# Nanobody designs against a Spirochaetales MerR family transcriptional regulator

Target sequence: MTYSIGEVEELTGIKAHVLRYWEEVVPGFSPQKDLGGRRTYTQREVEIIFRLKYLINEKKFTAEGAGQQILEESQALEENADLIRQIHEARSELADTYLKLKRLSQACGQSAHTDSSEPQQHSSDA

Starting nanobody, numbered sequentially along the chain: QVQLVESGGGLVQAGGSLRLSCAVSGRTPDIYAVGWFRQAPGKEREFVATIFWKNGFTLYADSVKGRFTISRDTAKNMVFLQMNSLKIEDTALYYCAVGLDPEYSGVYGARDYDYWGQGTQVTVSS

All structures and binding outcomes here were computed, and none was measured experimentally.

## Round 1: Y104F+Y108F

In the binder's CDR3, Y104 lay against target N57, and Y108 against target F50, R51 and Y54. Removing both hydroxyls was predicted to leave the complex about as stable, so the starting design stayed. F108 still met target F50 and Y54, while F104 only grazed target E58. Neither hydroxyl seemed essential.

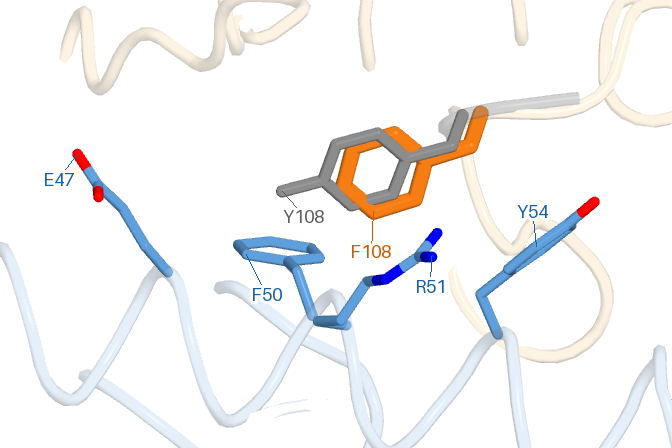
Y108F beside target E47, F50, R51 and Y54, with the old side chain gray, the new one orange and target residues blue. Only one of the repeated predictions is pictured each time, with dashes for its possible hydrogen bonds; some don't hold up in repeat predictions, and the text doesn't count them.

## Round 2: Y32P+Y108V+D112S

CDR1's Y32 hydrogen-bonded to the backbone of target L11, Y108 covered target F50, R51 and Y54, and CDR3's D112 sat near the like-charged target E58. The swaps were predicted to destabilize the complex greatly and were dropped. No reliable pose emerged, though proline could not have supplied tyrosine's hydrogen bond, and valine may have been too short.

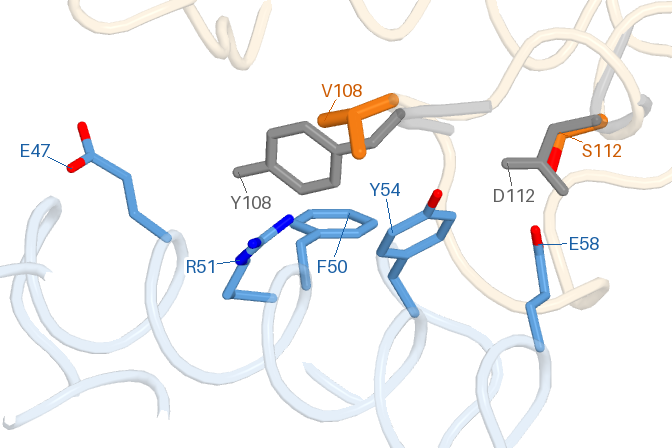
Y108V and D112S overlaid on the earlier pose, near target F50, R51, Y54 and E58.

## Round 3: F57K+G106L+D112N

CDR2's F57 nestled among target Y3, L11, Q43, V46, E47 and F50. In CDR3, G106's backbone hydrogen-bonded to target E58, with D112 nearby. A large destabilization was predicted, and the variant was discarded. Its placement was uncertain, but lysine plausibly suited F57's largely nonpolar pocket poorly.

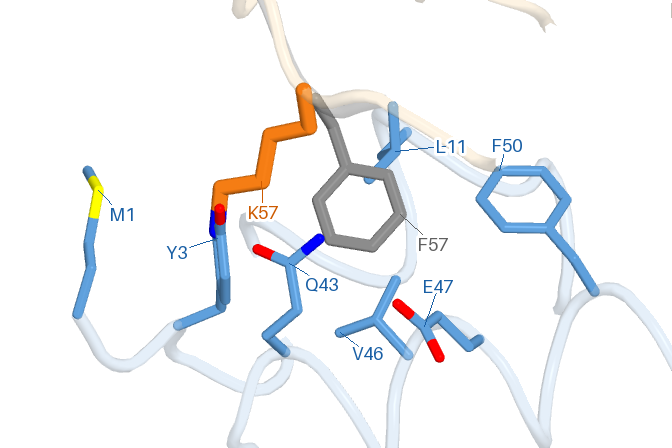
F57K overlaid on the earlier pose, among target Y3, L11, V46 and F50.

## Round 4: E103F+Y108W

CDR3's E103 only brushed target K53, while Y108 rested on target F50, R51 and Y54. This pair was predicted to destabilize the complex severely and was set aside. Without a dependable pose, added bulk was only a possible explanation.

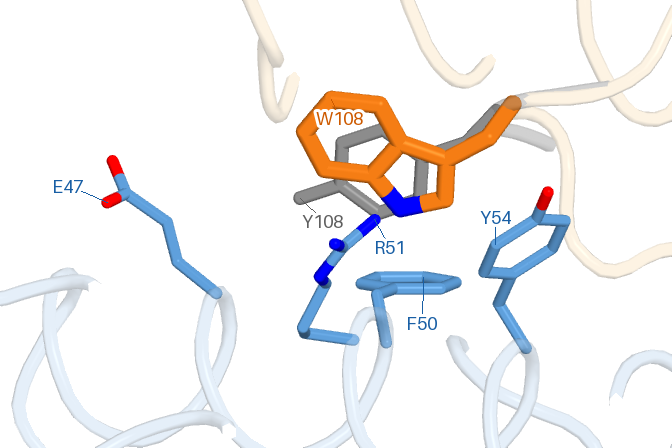
Y108W beside target E47, F50, R51 and Y54.

## Round 5: F52L+Y108L

CDR2's F52 touched target L11 and F50, and Y108 touched target F50, R51 and Y54. The two leucines were predicted to stabilize the complex, giving the best design so far. L52 kept the same partners, L108 retained target R51 and Y54, and binder V107 reached target F50. Binder D62 left target L77, and G106 lost its hydrogen bond. Smaller side chains may have let the loops settle around target F50.

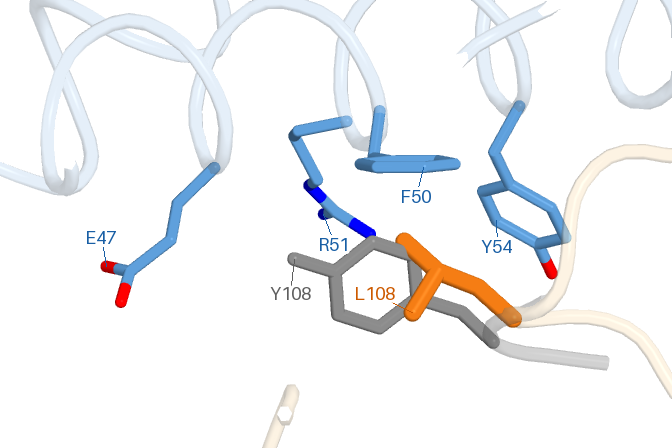
Y108L beside target E47, F50, R51 and Y54.

## Round 6: L52M+F57Y+L59Y

In CDR2, L52 met target L11 and F50, F57 filled its pocket, and L59 lay against target E47 and F50. The combination was predicted to destabilize the complex sharply and was not kept. It could not be placed reliably; the new hydroxyls may have crowded a snug, nonpolar patch.

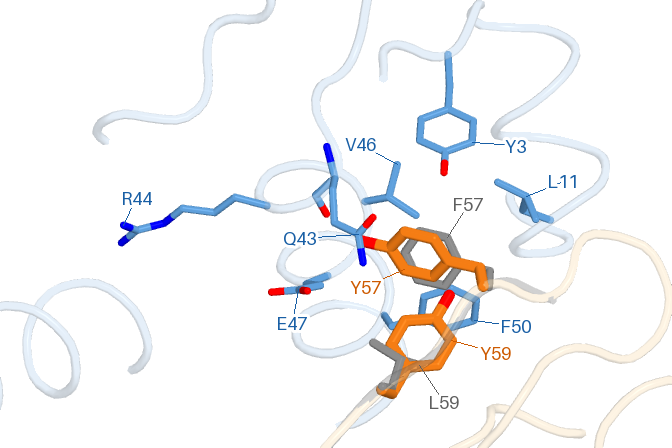
F57Y and L59Y overlaid on the earlier pose, near target Y3, L11, E47 and F50.

## Round 7: L52I+S105G

L52 contacted target L11 and F50, and the backbone of CDR3's S105 hydrogen-bonded to target K53. Predicted to stabilize the complex, this pair became the best design so far. I52 and G105 preserved those interactions, so the contacts did not explain the gain. Isoleucine's shape or glycine's backbone freedom could have helped.

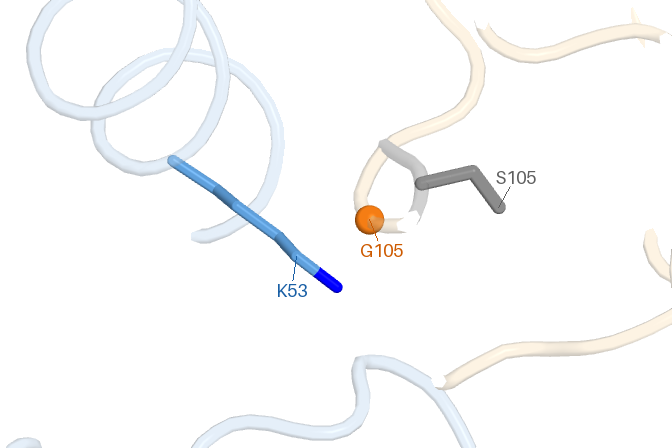
S105G beside target K53.

## Round 8: K54Y+N55K+L108Y

In CDR2, K54 formed a salt bridge with target E10, and N55 skimmed target Y3 and L11. CDR3's L108 touched target R51 and Y54. Together the swaps were predicted to stabilize the complex, and all were carried forward.

Binder Y54 spread across target E7, E10 and L11, K55 made a salt bridge with target E7, and Y108 covered target F50 and Y54. Binder Y32 also settled against target L11, and P102 against target G13. Broader packing with a relocated salt bridge probably suited this acidic helix, though no swap was tested alone.

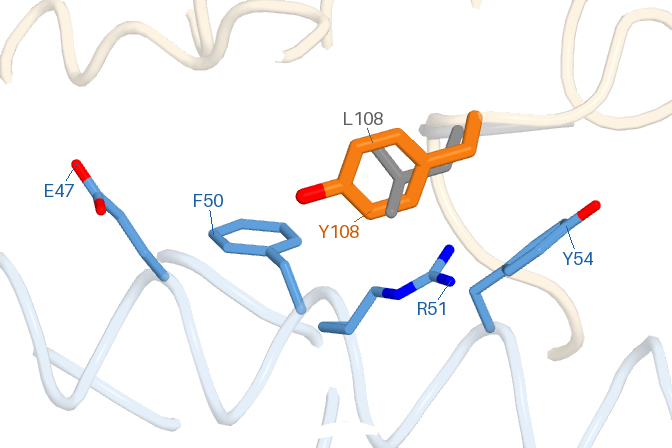
L108Y beside target E47, F50, R51 and Y54.

## Round 9: I52V+G106P

I52 pressed against target L11 and F50, and G106's backbone had regained its hydrogen bond to target E58. The swaps were predicted to destabilize the complex and were rejected. The shorter V52 scarcely reached its partners, and P106, lacking a backbone NH, lost the bond and only grazed target K53. Either loss could have mattered.

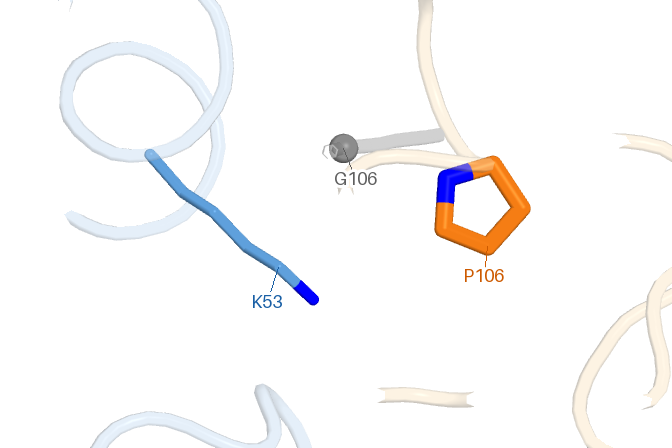
G106P near target K53, with the old binder overlaid on the new pose.

## Round 10: K55N+G105S

K55 paired with target E7, and G105's backbone bonded to target K53. Restoring both starting residues was predicted to destabilize the complex, so neither was kept. S105 held the bond, but N55 lost the salt bridge, and binder Y32 and P102 lost packing. A salt bridge from framework K65 to target E47 apparently failed to compensate.

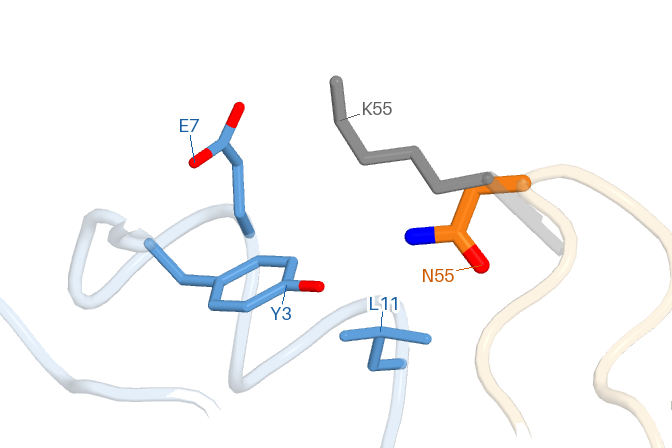
K55N near target Y3, E7 and L11.

## Round 11: P102Y+D112T

CDR3's P102 touched target G13 and hydrogen-bonded through its backbone to target K53, while D112 lay near target E58. Predicted stability hardly changed, and the best design so far stood. Y102 kept only the G13 contact, and T112 had no steady partner. Binder G105 and G106 lost their hydrogen bonds, perhaps offset by relieved charge repulsion and new links from Y104 to target N57 and K65 to target E47.

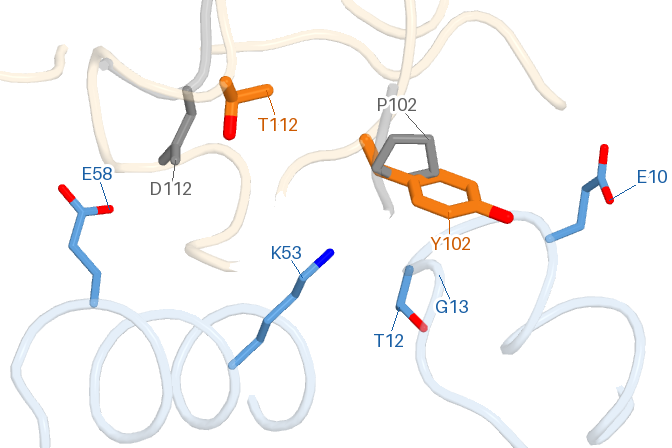
P102Y and D112T near target G13, K53 and E58.

## Round 12: I52W+D112H

I52 sat against target L11 and F50, and D112 near target E58. The complex was predicted to be greatly destabilized, and the pair was dropped. No trustworthy pose resulted, but tryptophan may have overfilled the space at binder position 52.

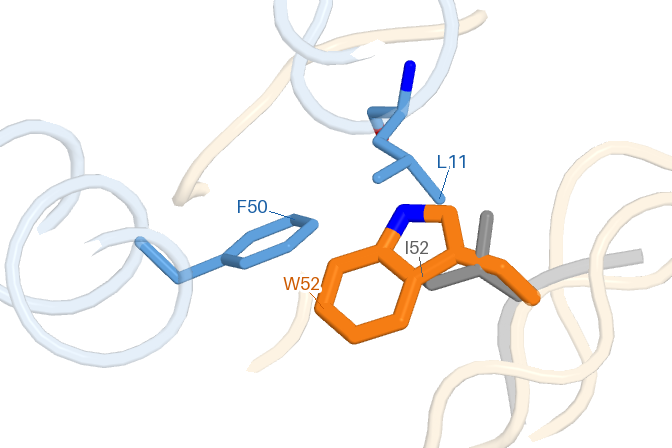
I52W overlaid on the earlier pose, beside target L11 and F50.

## Round 13: G106P+Y108W+G109T

Along CDR3, G106 bonded to target E58, Y108 covered target F50 and Y54, and G109 lightly touched target Y54 and E58. These swaps were predicted to destabilize the complex and were discarded. P106 leaned on target Y54 and E58, W108 added target R51, and T109 grazed target Y54. Binder R111 gained a salt bridge with target E58, but losing the backbone bond and glycine's flexibility may have cost more.

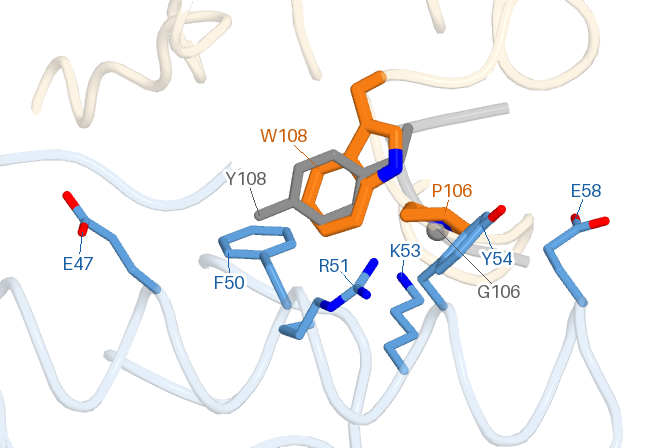
Y108W and G106P near target F50, R51, Y54 and E58.

## Round 14: R111L+D112V

CDR3's R111 had no steady partner, and D112 remained near target E58. The predicted effect on stability was negligible, so neither swap was adopted. L111 reached target E58 and V112 made no lasting contact, while binder Y108 picked up target R51 and K65 paired with target E47. The like-charge pairing had apparently cost little.

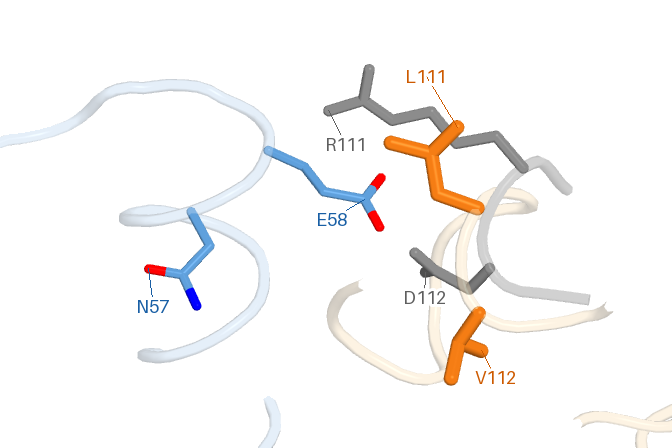
R111L and D112V near target N57 and E58.

## Round 15: I52L+Y54F+E103L

I52 met target L11 and F50, binder Y54 covered target E7, E10 and L11, and E103 brushed target G13 and K53. A large destabilization was predicted, and the variant was set aside. L52 and F54 kept their partners, while L103 had none. Binder Y32's packing and G106's hydrogen bond disappeared, though T58 bonded to target Q43 and K65 to target E47. These shifts did not explain so large a drop.

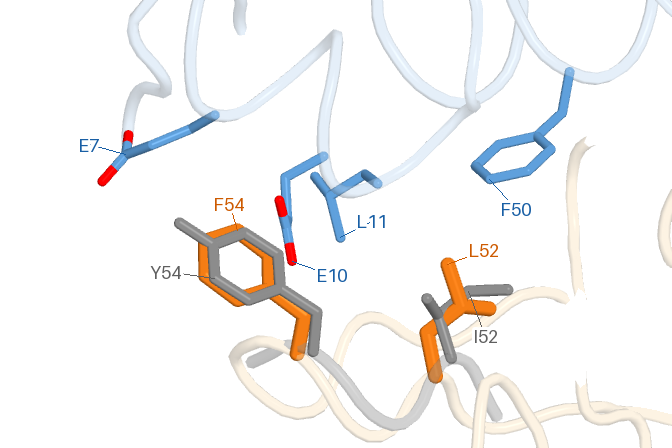
Y54F and I52L beside target E7, E10, L11 and F50.

## Round 16: L59F+G106R+G109R

L59 rested on target E47 and F50, G106 bonded to target E58, and G109 skimmed target Y54 and E58. The trio was predicted to destabilize the complex heavily and was rejected. The pose was unresolved; crowding may have outweighed any attraction between the arginines and target E58.

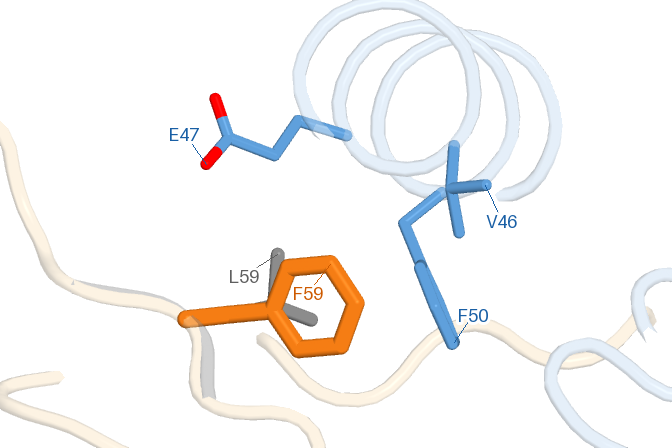
L59F overlaid on the earlier pose, near target V46, E47 and F50.

## Round 17: F57I+P102S

F57 occupied the pocket lined by target Y3, L11, V46 and F50, and P102 contacted target G13 and K53. This pair was predicted to destabilize the complex greatly and was not kept. No credible pose emerged. Isoleucine may have fitted the pocket poorly, or serine may have loosened CDR3.

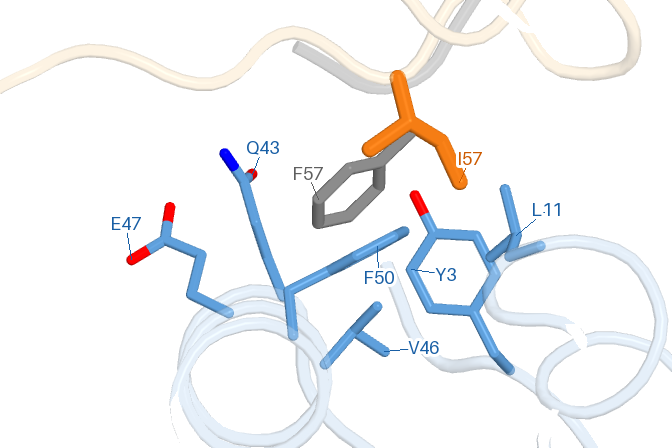
F57I overlaid on the earlier pose, among target Y3, L11, V46 and F50.

## The best design and what the target favors

The round 8 design was best overall, carrying F52I+K54Y+N55K+S105G, with Y108 restored. Its interface was modelled confidently, and its complex was predicted to be far more stable than the starting one.

Final sequence: QVQLVESGGGLVQAGGSLRLSCAVSGRTPDIYAVGWFRQAPGKEREFVATIIWYKGFTLYADSVKGRFTISRDTAKNMVFLQMNSLKIEDTALYYCAVGLDPEYGGVYGARDYDYWGQGTQVTVSS

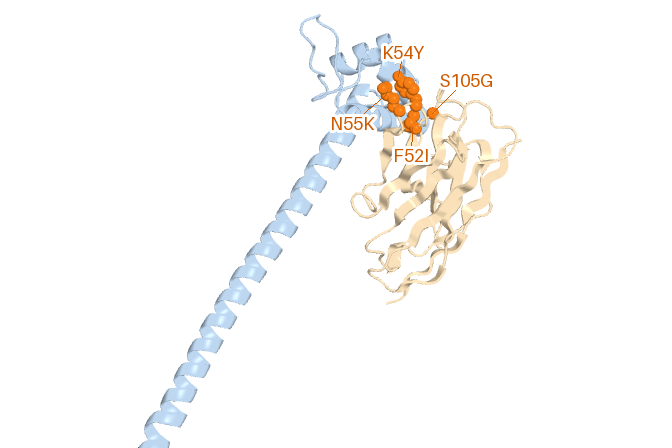
The final complex, with the target pale blue, the binder pale orange and side chains that differ from the start as orange spheres.

Every round combined swaps, so preferences at single positions remain inferences. The predictions favored a nonpolar core around target L11 and F50, built from binder F57, L59 and a medium-sized aliphatic residue such as isoleucine at 52. Beside it, they favored binder Y54 and K55 against target E7 and E10, and Y32 on target L11. In CDR3, they favored glycines at 105 and 106, with backbone bonds to target K53 and E58, and V107 and Y108 over the target's F50 and Y54 patch. Phenylalanine and leucine were also tolerated at binder position 108.

The predictions argued against replacing binder F57 or G106, placing aromatics at 59, using tryptophan at 52 or 108, and making E103 hydrophobic, since every such variant fared worse. Removing binder D112's charge never brought a predicted gain.